Antibody Fv variants against a bacterial methyltransferase-family protein

The target was a bacterial methylated-DNA-[protein]-cysteine S-methyltransferase DNA binding domain-containing protein.

Target sequence: MAPDRHQAIIDAIRDIPEGFVRTYGDVSPGAPRLSARLLATGQVPDGLPWWRVVRADGSLAVGEEQRQRLWAEGVPFKGNKVDLEIARIPHEP

Starting Fv, numbered sequentially along each chain: VH: QVQLQQSGPRLVRPSQTLSLTCAISGDSSSIRRHSWSWIRQSPSRGLEWLGRTYFSSRWRNDYAVSVKSRITVNPDTSRNQFTLQLNSVTPEDTALYYCARKHKTKPELDIWGQGTLVTVSS VL: QSALTQPASVSGSPGQSITISCTGTSSDIGGFDFVSWYQQHPDKAPKVLLYEVSKRPSGVSSRFSGSKSGNTASLTISGLQAEDQADYHCSSPARGGKFVFGGGTKLTVL

Predicted structure:
């Protein structure tokens, strides 16, 4: 993957304000597995708000810690999934 | 190591603006990488979080509901500091004011300034 | 007003163990594993004593320990020493984007 694509994913995650989320596809258009791989392997800067990235259906890939962080930020939920209608900010290409 | 040094007036008249500064030393690159809060402490209310500033593509703020209409927290990256302004103060705003840094990935406040006792009185 | 309830004061003698409670609700202590404790000596700023319920920063004595059960977090100080005389504050994130503190506990060492 080109370095500018890697940095673009990082910037899209960094830009998520508290109280909102993006999906893996939002932060990596056309390649949602790439953003998931970067977060899972820790190939991201310290302090990046990784917990604000959720699955396309609003479910959480990282268990209870991610949920607690999103709750602390006031992110709304429908059951065990983030309410994407309210909380999602899609990344524009 | 990072330290927070507070400055500002200790006596403010009712209806005036309380202004405090928190200077960050020991790591000039950290201002964009943390959340920076103001907290106050009084005998009647204990510790009370007032608000914060943090950088996420731009500088953003969150404020406690109780002071939201009167508070401003601003970064000053060129001086490596951030400020509190609280407008239209009353004697109820008399308190010991602290600035604090939030841990990068945890919701705890890991570094605190020395505190500034501000008295609001005629 | 404080959202977390702590006893106003606790006392003990040197060498004893004491426990300070911090009680909240399912919306804060009960829902989060991010309880912190701060130690505050007279005329000093609070310092982090424990984080994530029971973890100690570097340099904090193992005499300080923490636990949580349901909506109540506890700080235990074993082998009480004169320098432990201070105020102790608990904190937690809360649901709805809030951060809350306890009212504080004054520990007196007799």
């Amino acid at each position: 993957m080109a370095p500018d694509r890697h940095q673009a994913i990082i910037d899209a995650i960094r830009d998520i304000p508290e109280g909102f989320v993006r999906t893996y596809g939002d932060v990596s258009p056309g390649a949602p597995r790439l953003s998931a791989r970067l977060l899972a392997t820790g190939q991201v800067p310290d302090g990046l708000p990784w917990w604000r990235v959720v699955r396309a259906d609003g479910s959480l890939a990282v268990g209870e810690e991610q949920r607690q962080r999103l709750w602390a930020e006031g992110v709304p939920f429908k059951g065990n999934k983030v309410d994407l209608e309210i909380a999602r900010i899609p990344h524009e290409p | 190591q990072v330290q927070l040094q507070q400055s500002g007036p200790r006596l403010v008249r009712p209806s005036q603006t309380l202004s405090l500064t928190c200077a960050i030393s020991g790591d000039s690159s950290s201002i964009r990488r943390h959340s920076w809060s103001w907290i106050r402490q009084s005998p009647s209310r204990g510790l009370e979080w007032l608000g914060r500033t943090y950088f996420s593509s731009r500088w953003r703020n969150d404020y406690a509901v109780s002071v939201k209409s009167r508070i401003t927290v601003n970064p000053d990256t060129s001086r490596n500091q951030f400020t509190l302004q609280l407008n239209s103060v009353t004697p109820e705003d008399t308190a010991l004011y602290y600035c604090a840094r939030k841990h990068k990935t945890k919701p705890e406040l890991d570094i605190w300034g020395q505190g500034t006792l501000v008295t609001v009185s005629s | 007003q404080s959202a977390l309830t702590q006893p106003a004061s606790v006392s003990g003698s040197p060498g004893q163990s004491i426990t300070i409670s911090c009680t909240g609700t399912s919306s804060d202590i009960g829902g989060f594993d991010f309880v912190s404790w701060y130690q505050q000596h007279p005329d000093k700023a609070p310092k982090v004593l424990l984080y994530e319920v029971s973890k100690r920063p570097s340099g904090v004595s193992s005499r300080f320990s923490g636990s949580k059960s349901g909506n109540t977090a506890s700080l235990t100080i074993s082998g009480l020493q004169a320098e432990d005389q201070a105020d102790y504050h608990c904190s937690s994130p809360a649901r709805g984007g809030k951060f809350v503190f306890g009212g504080g506990t004054k520990l007196t060492v007799l």

All structures and binding effects described here were predicted by computation, not measured.

1. Light Asp33→Gln + Arg95→Phe replaced an aspartate hydrogen-bonded to target Gln68 and an arginine resting against target Trp71. The predicted call was much worse than the starting sequence. No reliable binding arrangement emerged, and neither mutation could be blamed individually.

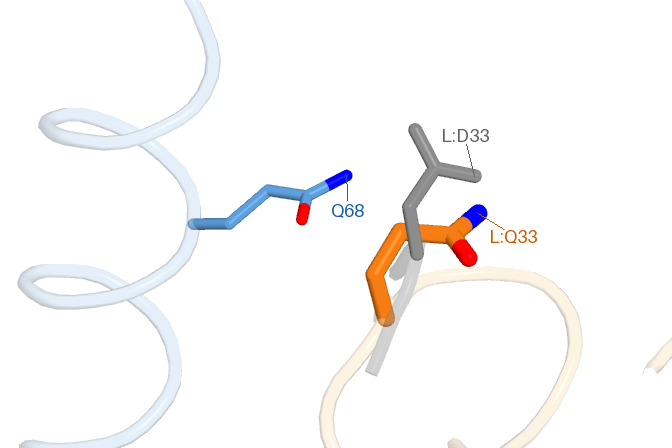
Light Asp33→Gln beside target Gln68, with the old side chain gray, the new one orange and the target blue. Each close-up shows one of several predicted models, with close polar atoms joined by dashes; the description keeps to bonds found in a majority of the models.

2. Light Phe32→Ser removed a ring lying against target Gln68, Trp71 and Ala72. Predicted affinity exceeded that of the parent sequence, and the mutation was carried forward. Serine still touched Gln68 and Trp71, light Gly31 gained a backbone hydrogen bond to target Arg67, and light Arg95 left Trp71. The smaller residue may have let the loop settle differently.

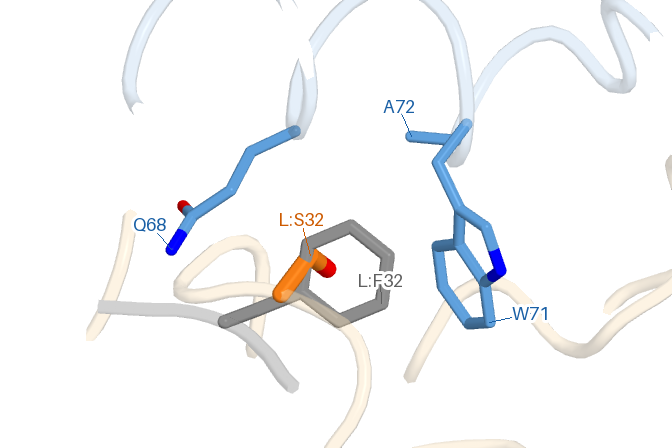
Light Phe32→Ser with target Gln68, Trp71 and Ala72.

3. Light Gly31→Leu + Ser32→Phe changed the glycine bonded to target Arg67 and the serine touching target Gln68 and Trp71. In this variant, modelled binding was far weaker than in the parent sequence. The complex could not be placed with confidence. Suspicion fell on leucine, since the starting sequence had accommodated phenylalanine.

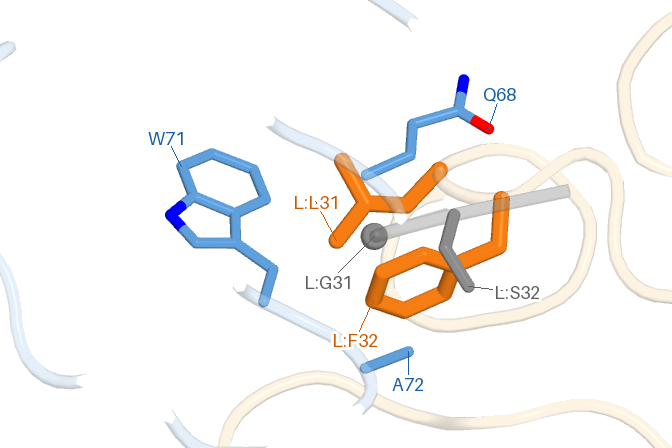
Light Gly31→Leu + Ser32→Phe with target Gln68, Trp71 and Ala72.

4. Light Gly31→Leu alone altered the residue whose backbone reached target Arg67. There was reason to expect much weaker binding. Leucine by itself left the docking uncertain, suggesting that this position needed glycine's small size or backbone freedom.

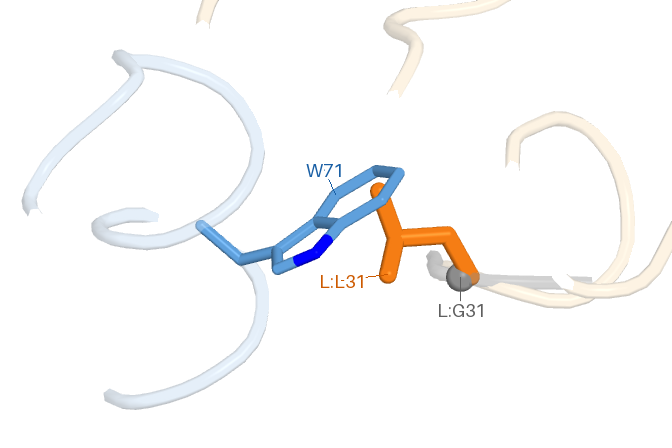
Light Gly31→Leu, overlaid on the parent's pose, near target Trp71.

5. Heavy Arg52→Tyr replaced the arginine salt-bridged to target Glu18. The model indicated a greatly weakened interface. No dependable pose remained, plausibly because neutral tyrosine could not supply the charge that paired with the glutamate.

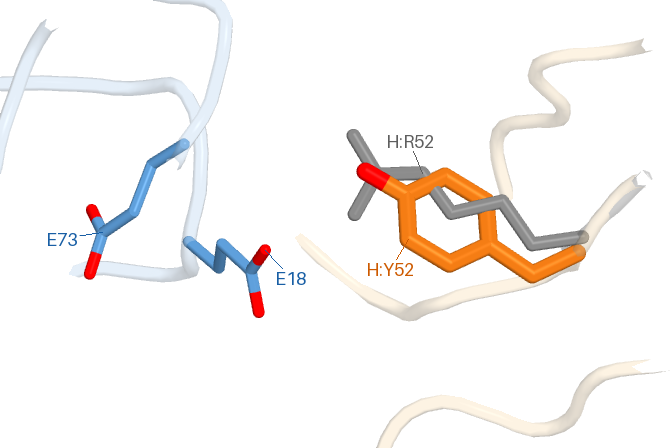
Heavy Arg52→Tyr, overlaid on the parent's pose, with target Glu18 and Glu73.

6. Heavy Ser56→Phe + light Asp33→Tyr changed a serine against target Pro17 and an aspartate that touched and hydrogen-bonded to target Gln68. The computed verdict was far worse. The new contacts could not be established; either large ring might have crowded a site suited to a short side chain.

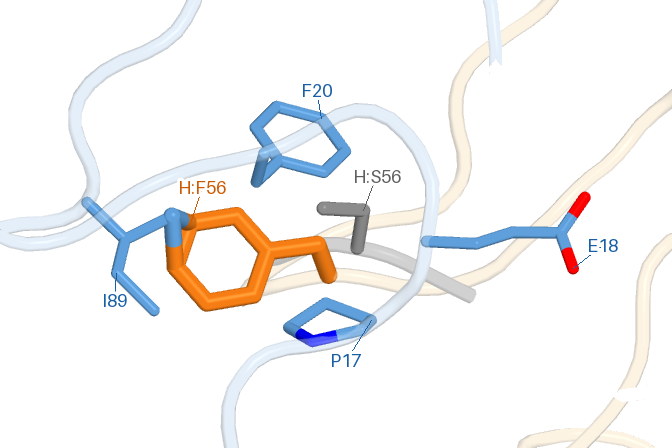
Heavy Ser56→Phe with target Pro17, Glu18, Phe20 and Ile89.

7. Heavy Tyr54→Leu + Lys104→His replaced a tyrosine grazing target Glu18 and Phe20 and a lysine just reaching target Arg52. Predicted affinity surpassed that of the parent sequence, and both mutations were kept. Leucine settled against Glu18, while histidine hydrogen-bonded to target Arg52 through both backbone and side chain. Closer packing and less positive charge beside that arginine could each have helped, but were not tested separately.

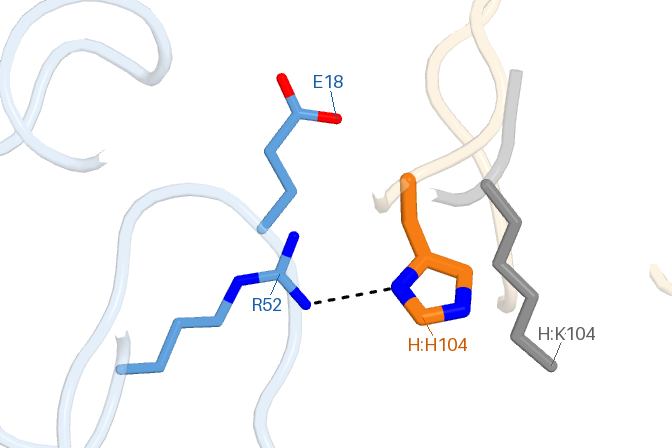
Heavy Lys104→His with target Glu18 and Arg52.

8. Light Ala94→Leu enlarged a residue that only brushed target Trp71. In this variant, computed binding was weaker than in the parent sequence. Leucine engaged Trp71 no further, and light Asp33 lost its side-chain hydrogen bond to target Gln68. In this background, the bulk may have disturbed the neighbouring loop without compensation.

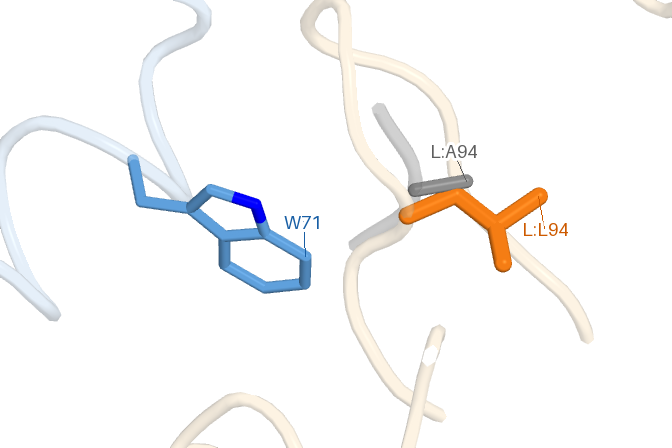
Light Ala94→Leu near target Trp71.

9. Light Ala94→Trp put a larger group at the same glancing contact with target Trp71. Weaker binding was expected. Tryptophan also remained marginal, and light Asp33 lost its packing and side-chain hydrogen bond with target Gln68. Those losses apparently outweighed new contacts from heavy Arg60 to target Phe20 and the backbones of target Gly19 and Gly74.

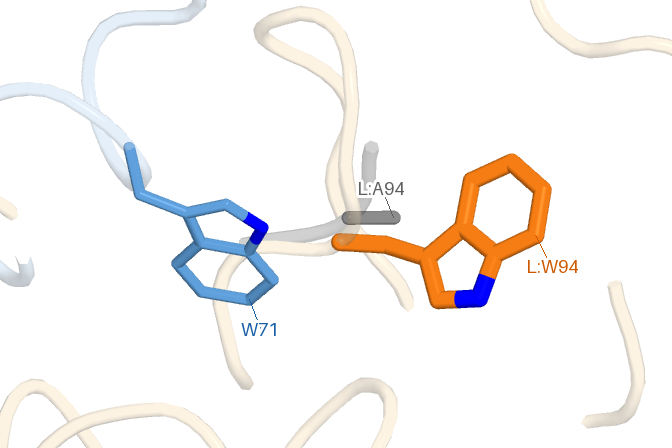
Light Ala94→Trp near target Trp71.

10. Heavy Thr105→Gln lengthened a side chain seated on target Trp51. According to the model, it weakened the interface. Glutamine retained Trp51, touched target Gly47 and hydrogen-bonded to its backbone, but heavy His104 lost its side-chain bond to target Arg52. Threonine may have held its neighbour in a better position.

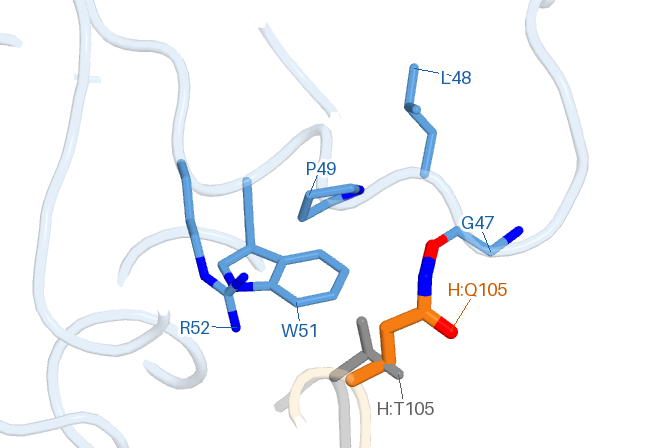
Heavy Thr105→Gln with target Gly47, Pro49, Trp51 and Arg52.

11. Heavy Ser35→Asp changed a serine at the fringe of target Glu18. The predicted call was much worse. Aspartate placed a negative charge near that glutamate, and repulsion probably overwhelmed any benefit from a new contact between heavy Arg60 and target Phe20.

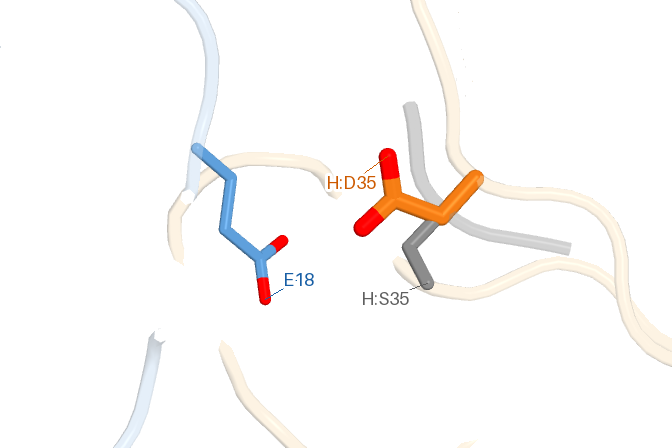
Heavy Ser35→Asp beside target Glu18.

12. Light Phe34→Asp + Pro93→Leu replaced a ring spanning target Gln68, Arg69 and Ala72 and a proline against Ala72. Predicted affinity trailed far behind that of the parent sequence. No trustworthy complex was obtained. Losing aromatic cover over the target helix was a plausible cause, though the mutations came together.

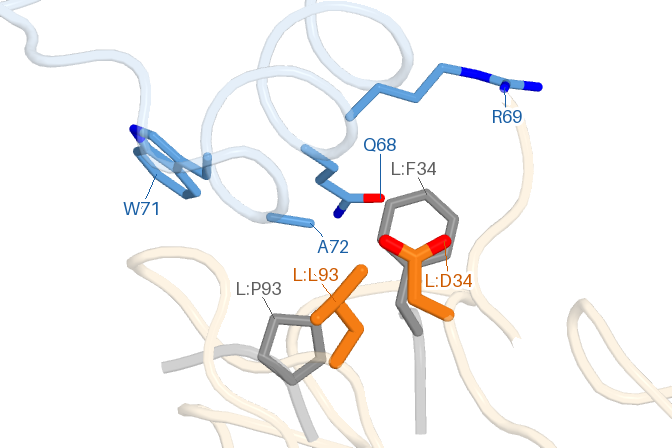
Light Phe34→Asp + Pro93→Leu with target Gln68, Arg69, Trp71 and Ala72.

13. Heavy Ser57→Trp + Thr105→Asp changed a serine with no consistent target contact and the threonine on target Trp51. This variant's modelled binding was weaker than the parent sequence's. Tryptophan reached target Pro90 and aspartate kept Trp51, but heavy His104 again lost its side-chain bond to target Arg52. The parallel with variant 10 implicated position 105 without proving it responsible.

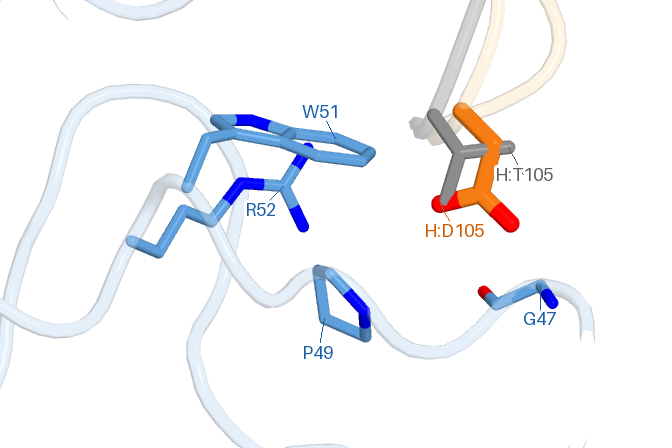
Heavy Thr105→Asp with target Gly47, Pro49, Trp51 and Arg52.

14. Light Gly31→Val + Ser32→Met replaced the glycine bonded to target Arg67 and the serine against target Gln68 and Trp71. There was reason to expect far weaker binding. Valine met Gln68, methionine lay on target Arg69 and Ala72, light Asp33 lost its hydrogen bonds to Gln68, and heavy Ser56 left target Pro17. The binder seemed to have shifted, and new contacts from heavy Arg60 and light Arg95 did not compensate.

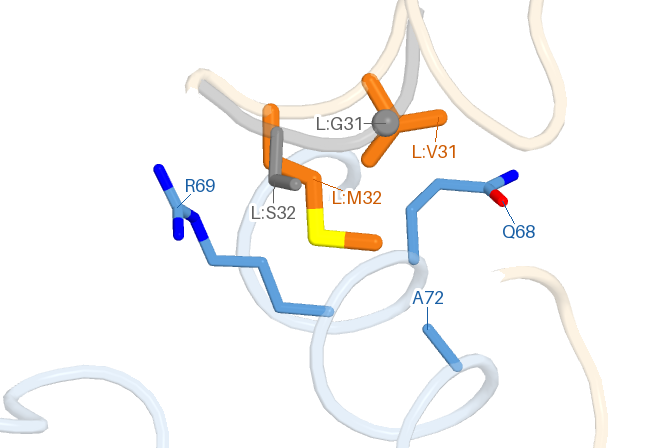
Light Gly31→Val + Ser32→Met with target Gln68, Arg69 and Ala72, the old binder overlaid on the new pose.

15. Light Ser32→Phe + Ala94→Leu changed the serine on target Gln68 and Trp71 and the alanine skimming Trp71. The model indicated a stronger interface, and this became the parent sequence. Phenylalanine additionally covered target Ala72, while leucine stayed peripheral. Heavy Arg60 met target Gly74 and hydrogen-bonded to its backbone, and light Gly31 switched its bond from target Arg67 to Gln68, although light Asp33 kept only its backbone bond there. Since Phe32 and Leu94 had each been disfavoured earlier, their value apparently depended on the surrounding sequence.

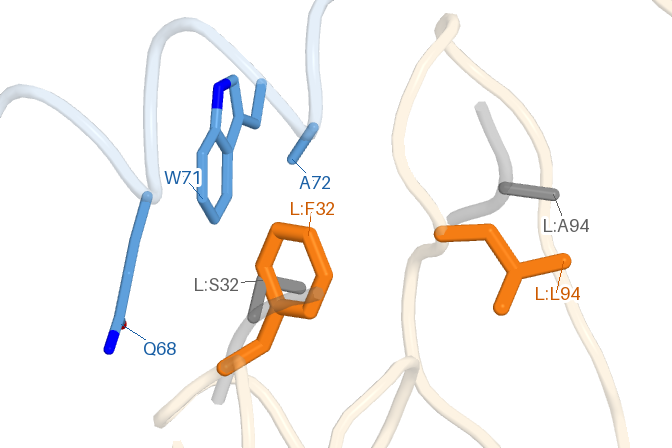
Light Ser32→Phe + Ala94→Leu with target Gln68, Trp71 and Ala72.

16. Heavy Arg60→Asn + light Pro93→Leu replaced the arginine bonded to target Gly74 and the proline on target Ala72. The computed verdict was worse. Leucine kept Ala72, but asparagine made no lasting contact, heavy Arg52 lost target Glu18 and Glu73, and heavy Ser56 lost target Pro17. Light Phe34 and Gly97 gained contact with Ala72, while light Lys55 approached the similarly charged target Arg69. Loosened heavy-chain contacts probably explained the decline, whichever mutation caused them.

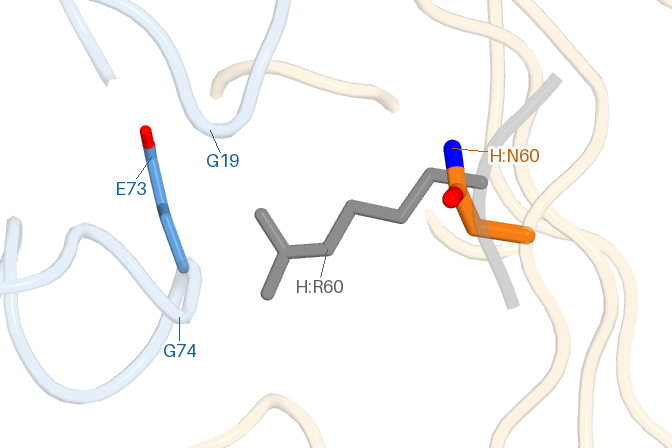
Heavy Arg60→Asn with target Gly19, Glu73 and Gly74.

Variant 15 was the best overall, with a confidently modelled interface and much better predicted binding than the start. Its net mutations were heavy Tyr54→Leu + heavy Lys104→His + light Ala94→Leu.

Final Fv: VH: QVQLQQSGPRLVRPSQTLSLTCAISGDSSSIRRHSWSWIRQSPSRGLEWLGRTLFSSRWRNDYAVSVKSRITVNPDTSRNQFTLQLNSVTPEDTALYYCARKHHTKPELDIWGQGTLVTVSS VL: QSALTQPASVSGSPGQSITISCTGTSSDIGGFDFVSWYQQHPDKAPKVLLYEVSKRPSGVSSRFSGSKSGNTASLTISGLQAEDQADYHCSSPLRGGKFVFGGGTKLTVL

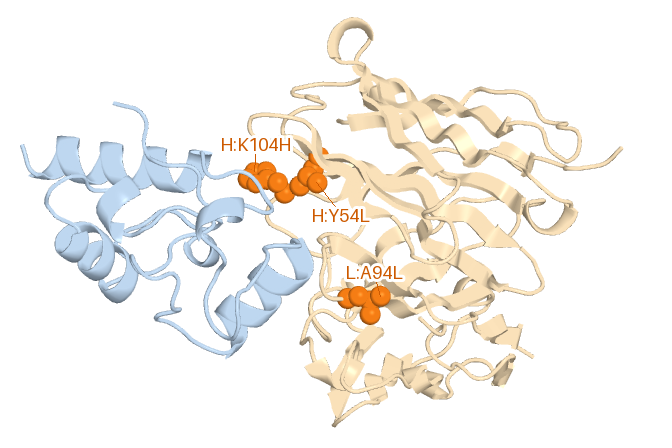
The final complex, with the target pale blue, the binder pale orange and side chains differing from the start as orange spheres.

Around target Glu18, the predictions favoured positive charge from heavy Arg52 and Lys102, with heavy Leu54 packed alongside. They also favoured small heavy Ser56 against target Pro17 and Phe20, and long heavy Arg60 reaching target Gly74. Target Arg52 and Trp51 were best served by hydrogen-bonding heavy His104 beside compact Thr105. On the target helix from Gln68 to Ala72, the preferred design combined aromatic light Phe32 and Phe34, light Pro93, and backbone hydrogen bonds from light Gly31, Asp33 and Gly96.

The predictions argued against an acid near target Glu18, losing the charge of heavy Arg52, enlarging light Gly31, or putting glutamine or aspartate at heavy 105. Extra bulk at light 94 was favoured only when leucine arrived together with light Phe32.